Interviewer: A tyrosine on one of the target's helices sits at the heart of this site, with arginines nearby. The target is an ArsR family transcriptional regulator from a Nitrososphaeria archaeon, and the binder is a 70-residue minibinder.

Target: MLENELIDRVADVLGALGNRTRLRIIKLIAETDRPLHIKALSRALKVRYSAIYRHVATLRKAGIVTVHEVGRSRVVALRHQKELDDLLKIATQFTK

Starting binder: GYSKEDWKRMAKIWMKFMNGEISDDEFEEQMVAIIKKNNPGITSPEEMQEEINEIVEILDRLQEKGLLNQ

How do they meet?

Designer: Every structure and outcome here is computed, with nothing measured at the bench. That tyrosine, Y53, touches binder W14 from helix 1 and V56, E57 and D60 from helix 3. Acidic residues on binder helix 2 face target R48 and R54.

Interviewer: Does E57D, in helix 3, weaken predicted binding?

Designer: No, it strengthens it. Glutamate lies against target Y49 and Y53 but hydrogen bonds only to Y49. Aspartate gives up the packing on Y53 and hydrogen bonds to both, so the shorter side chain probably places its carboxylate better. This becomes the parent sequence, on which the next mutation is made.

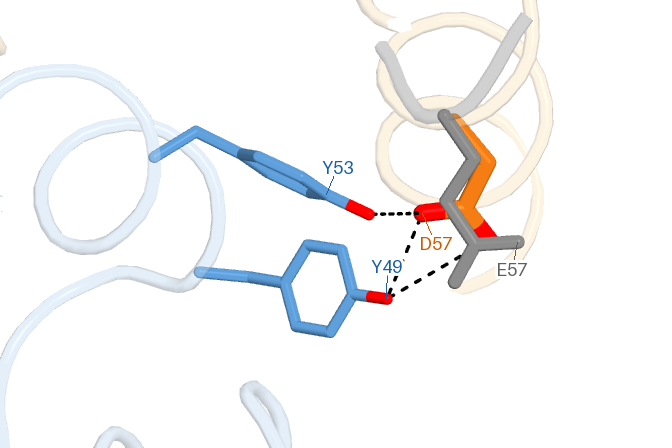
Binder E57D beside target Y49 and Y53, with the old side chain gray, the new one orange and target residues blue. Dashes in these pictures mark polar contacts in a single prediction; the text goes by what most predictions agree on, which may be fewer bonds.

Interviewer: Will the target be bound less tightly after V56P?

Designer: Yes, far less tightly in the prediction, with no reliable placement of the binder. The valine nestles against target Y49, S50 and Y53. Proline lacks a backbone NH and probably distorts helix 3 right where it meets them.

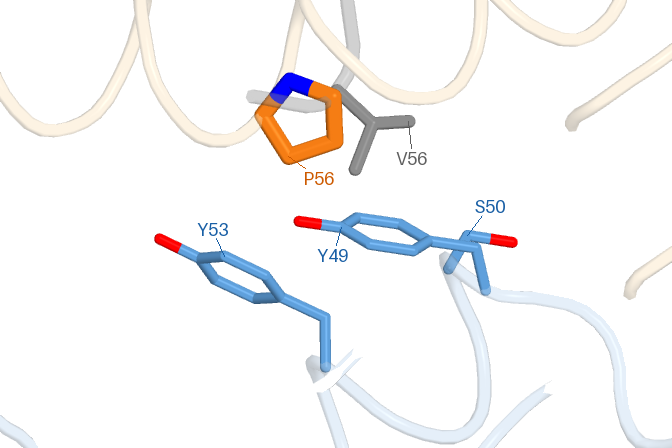
Binder V56P with target Y49, S50 and Y53.

Interviewer: True or false: K4L+V56P would cost the binder some binding.

Designer: True, much of the predicted binding is lost, and the pose is again uncertain. K4, in helix 1, has no lasting contact with the target, and the proline alone is enough to account for the loss.

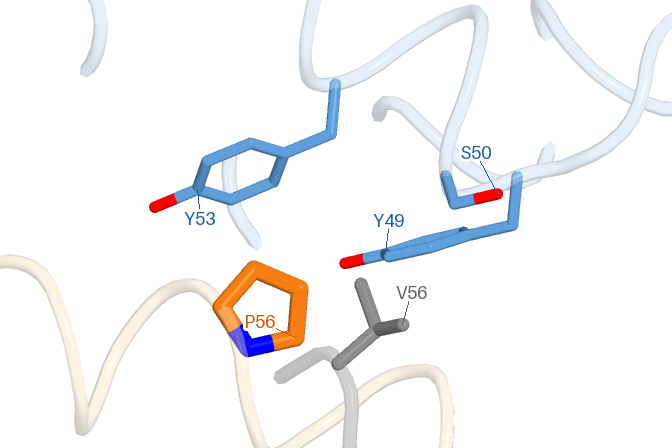
The V56P site of the binder, facing target Y49, S50 and Y53.

Interviewer: Tell me if D57Q compromises binding.

Designer: Yes, predicted binding suffers badly, and no convincing complex forms. Aspartate's hydrogen bonds to target Y49 and Y53 are at stake. Glutamine is about as long as the original glutamate, which suggests that the missing negative charge matters more than the length. D57 stays.

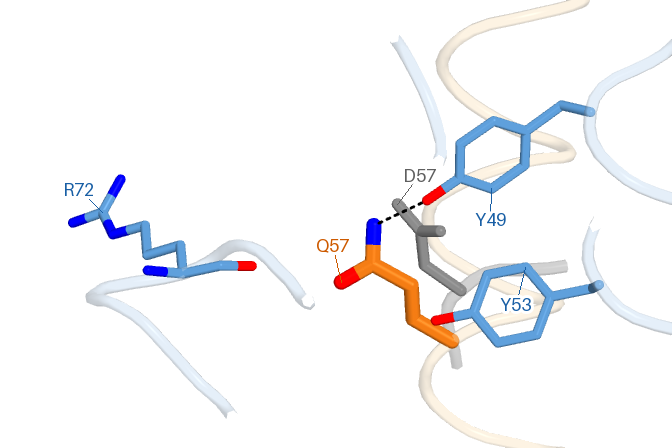
Binder D57Q with target Y49, Y53 and R72.

Interviewer: Does I55L+E64Q, both in helix 3, make this a weaker binder?

Designer: No, a stronger one by prediction, and both mutations join the parent sequence. Position 55 makes no consistent target contact either way. E64 forms salt bridges with target R60 and R74 but sits near the like-charged E69, whereas glutamine simply hydrogen bonds to R60. That trade could help, or leucine could suit the binder's fold; this round can't separate them.

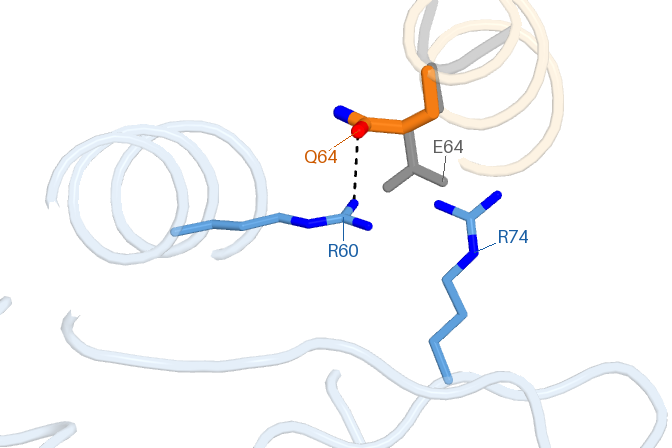
Binder E64Q with target R60 and R74.

Interviewer: On this new parent, will V56P loosen the grip?

Designer: Yes, the modelled grip is much looser. Proline still touches target Y49 and Y53 but loses S50. Binder D57 stops packing on Y49 and gains a salt bridge to target R74, while binder R61 loses its hold on R74 and the R72 backbone. Helix 3 seems to shift, and new hydrogen bonds elsewhere don't compensate.

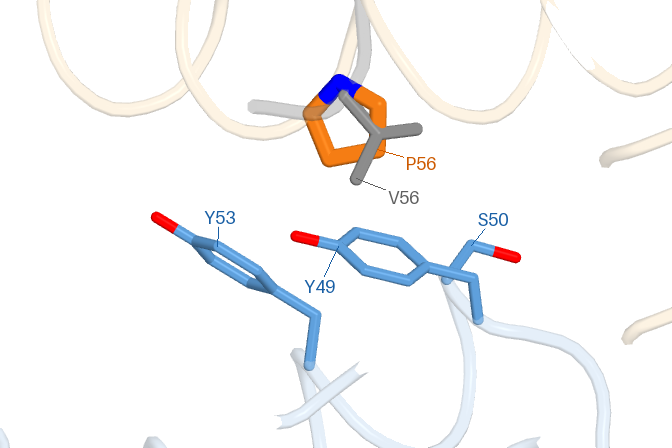
Binder V56P against target Y49, S50 and Y53.

Interviewer: True or false: F17E+I22Q would cost binding.

Designer: True, the predicted loss is large, with no dependable pose. F17, in helix 1, covers target S50, A51 and R54, while loop residue I22 has no regular contact. Glutamate might look like a partner for R54, but it probably can't replace the ring's nonpolar surface. I22Q may contribute too.

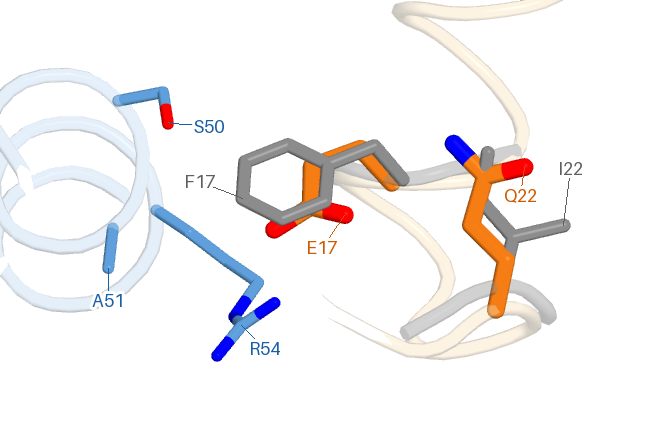
Binder F17E+I22Q overlaid on the parent's pose, with target S50, A51 and R54.

Interviewer: Tell me if M18G+I22V compromises binding.

Designer: Yes, severely in the model, which finds no credible docking. M18, in helix 1, rests on target Y53 and R54. Glycine removes that side chain and favors helices poorly, making it a likelier cause than the mild loop mutation, though neither is tested alone.

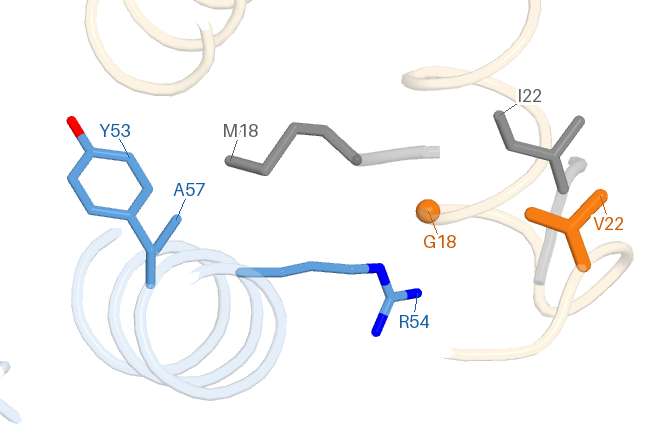
Binder M18G+I22V with target Y53, R54 and A57.

Interviewer: Does D60Y, in helix 3, weaken the binder?

Designer: No, predicted binding improves, and the parent takes the tyrosine. Aspartate touches target Y53 and forms a salt bridge with R74; tyrosine packs against both. An aromatic face suits an arginine's flat, charged end, and apparently outweighs both the salt bridge and binder R61's lost contacts with R74 and the R72 backbone.

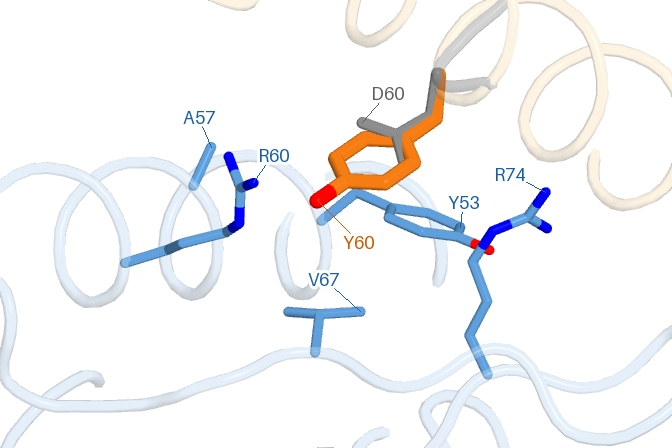
Binder D60Y among target Y53, A57, R60, V67 and R74.

Interviewer: Will the target be held less tightly after D24V+R61S+N69P?

Designer: No, more tightly, as computed, and all three carry forward. In helix 2, D24 loses its salt bridge to target R54 and its backbone hydrogen bond to R48, while valine packs against R48 and A51. Binder F17 leaves A51, but its backbone and that of I22 now hydrogen bond to R54, and binder E28 bonds to target S50. In helix 3, serine removes a positive charge beside target R74, barely grazing it. Loop position 69 stays off the interface. Better packing and less repulsion are both plausible, but neither is isolated.

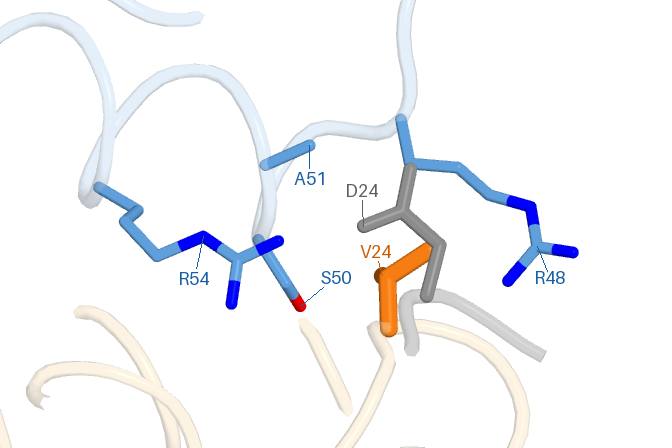
Binder D24V with target R48, S50, A51 and R54.

Interviewer: True or false: F17D+D25N+N53R would cost binding.

Designer: True, predicted binding drops sharply and the placement becomes unreliable. The binder gives up the ring over target S50 and R54, D25's salt bridge from helix 2 to R48, and the small helix 3 residue touching Y49. Any of these could hurt.

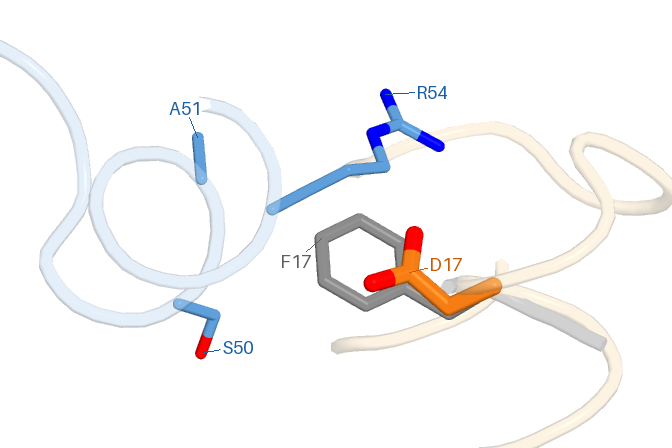
Binder F17D superimposed on the parent's pose, with target S50, A51 and R54.

Interviewer: Tell me if I22S+V24K compromises binding.

Designer: Yes, the predicted damage is heavy, leaving no trustworthy pose. Lysine replaces the valine against target R48 and A51, probably inviting repulsion from the arginine. Serine retains the backbone that bonds to target R54, but might loosen the loop presenting it.

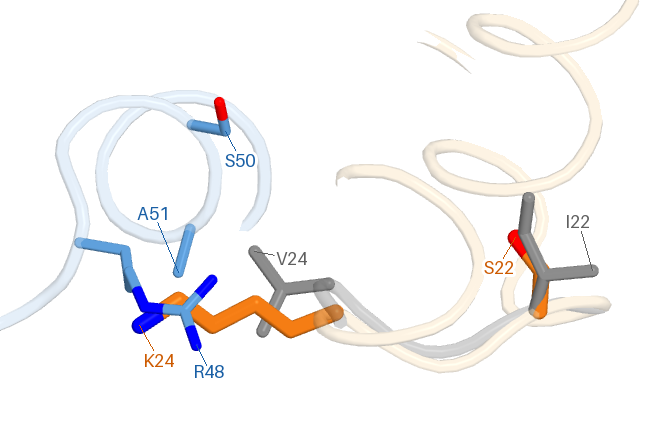
Binder I22S+V24K laid over the parent's pose, with target R48, S50 and A51.

Interviewer: Does F17L+F27P make it a weaker binder?

Designer: Yes, a far weaker one in the model. Leucine still meets target S50 and R54, but the backbone hydrogen bonds from binder positions 17 and 22 to R54 disappear. Proline hardly reaches S50, where F27 rests. Binder V24 leaves target R48, and binder E28 gains bonds to the Y49 and S50 backbone. A proline-distorted helix 2 could explain this, so leucine's own effect is unclear.

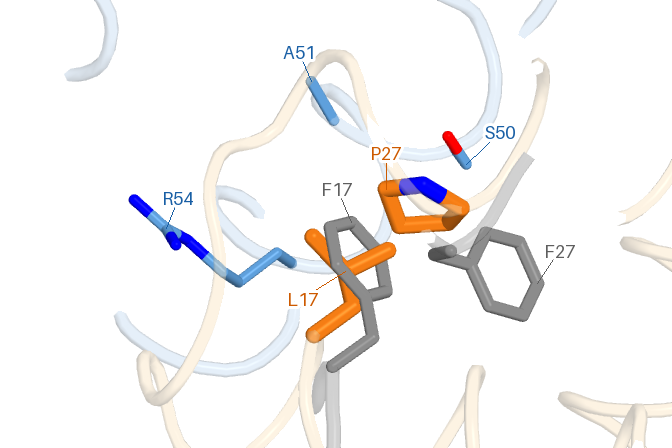
Binder F17L+F27P with target S50, A51 and R54.

Interviewer: Will binding be less tight after N53R+V56P?

Designer: Yes, it's predicted to be much less tight. Arginine keeps asparagine's contact with target Y49, but proline loses Y49 and S50, retaining only Y53. Given what V56P does alone, this says little about the arginine.

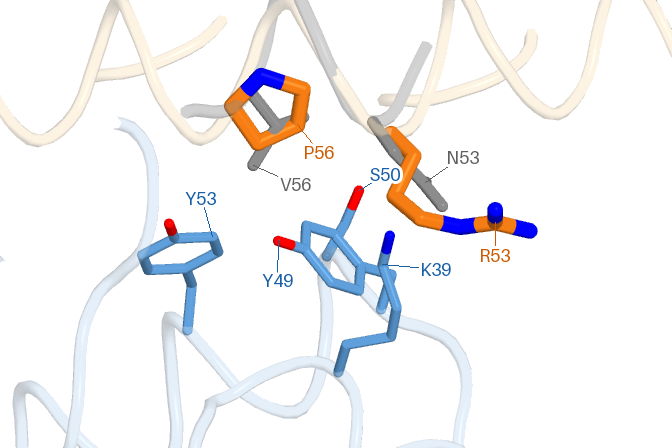
Binder N53R+V56P with target K39, Y49, S50 and Y53.

Interviewer: True or false: Y60W+Q64D would cost binding.

Designer: False; it gains predicted binding, and both enter the parent sequence. Tryptophan keeps target Y53 and R74 and extends to A57, R60 and V67. Aspartate turns the hydrogen bond with target R60 into a salt bridge, although it brings a negative charge back near E69. The broader ring looks helpful, but the gain belongs to the pair.

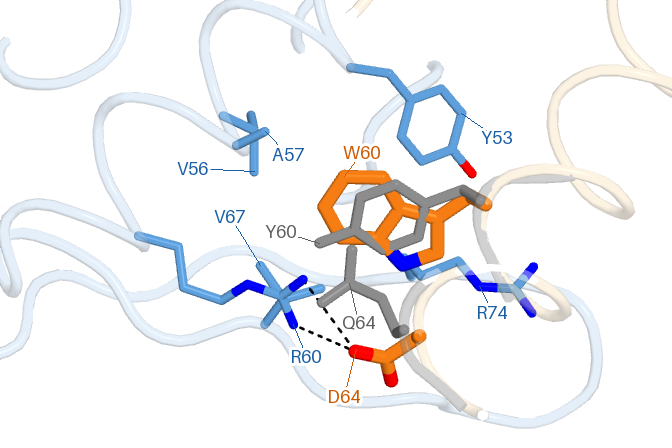
Binder Y60W+Q64D with target Y53, V56, A57, R60, V67 and R74.

Interviewer: Tell me if M18T+F27M+V56A compromises binding.

Designer: Yes, computed binding falls steeply. Threonine loses methionine's contacts with target Y53 and R54, M27 only brushes S50, and alanine reaches Y53 but not Y49 or S50. Binder W60 picks up target V56 and binder K65 pairs with target E69, but that seemingly can't offset thinner packing across the helices.

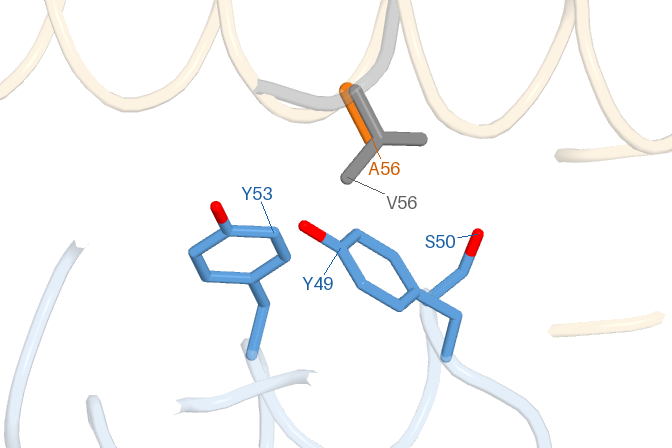
Binder V56A with target Y49, S50 and Y53.

Interviewer: Which design comes out best?

Designer: The one carrying D24V+I55L+E57D+D60W+R61S+E64D+N69P. Its predicted binding is far better than the start's, and its interface is modelled with confidence.

Final binder: GYSKEDWKRMAKIWMKFMNGEISVDEFEEQMVAIIKKNNPGITSPEEMQEEINELVDILWSLQDKGLLPQ

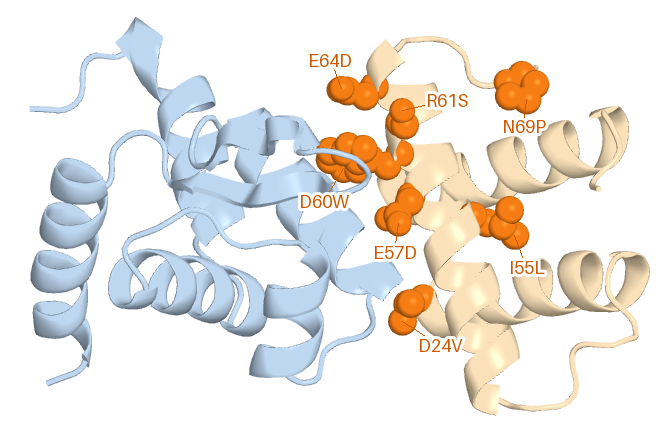
The whole final complex, with the target pale blue, the binder pale orange and side chains that differ from the start as orange spheres.

Interviewer: What does this target want from a binder?

Designer: The predictions favor nonpolar cover around target Y49, S50, Y53 and R54, supplied by binder W14, F17, M18, F27 and V56. They favor a short acid at binder position 57, bonding to both tyrosines, and a large aromatic at 60, spanning target Y53 to R74. At the edges, the best design places V24 against target R48 and A51, pairs D25 and E28 with R48 and D64 with target R60, and offers backbone hydrogen bonds to R54.

The clearest things to avoid are proline at binder position 56 and glutamine at 57. Evidence from combined mutations also argues against proline in helix 2, acids at 17, smaller side chains in the nonpolar patch, and positive charges beside target R48 or R74.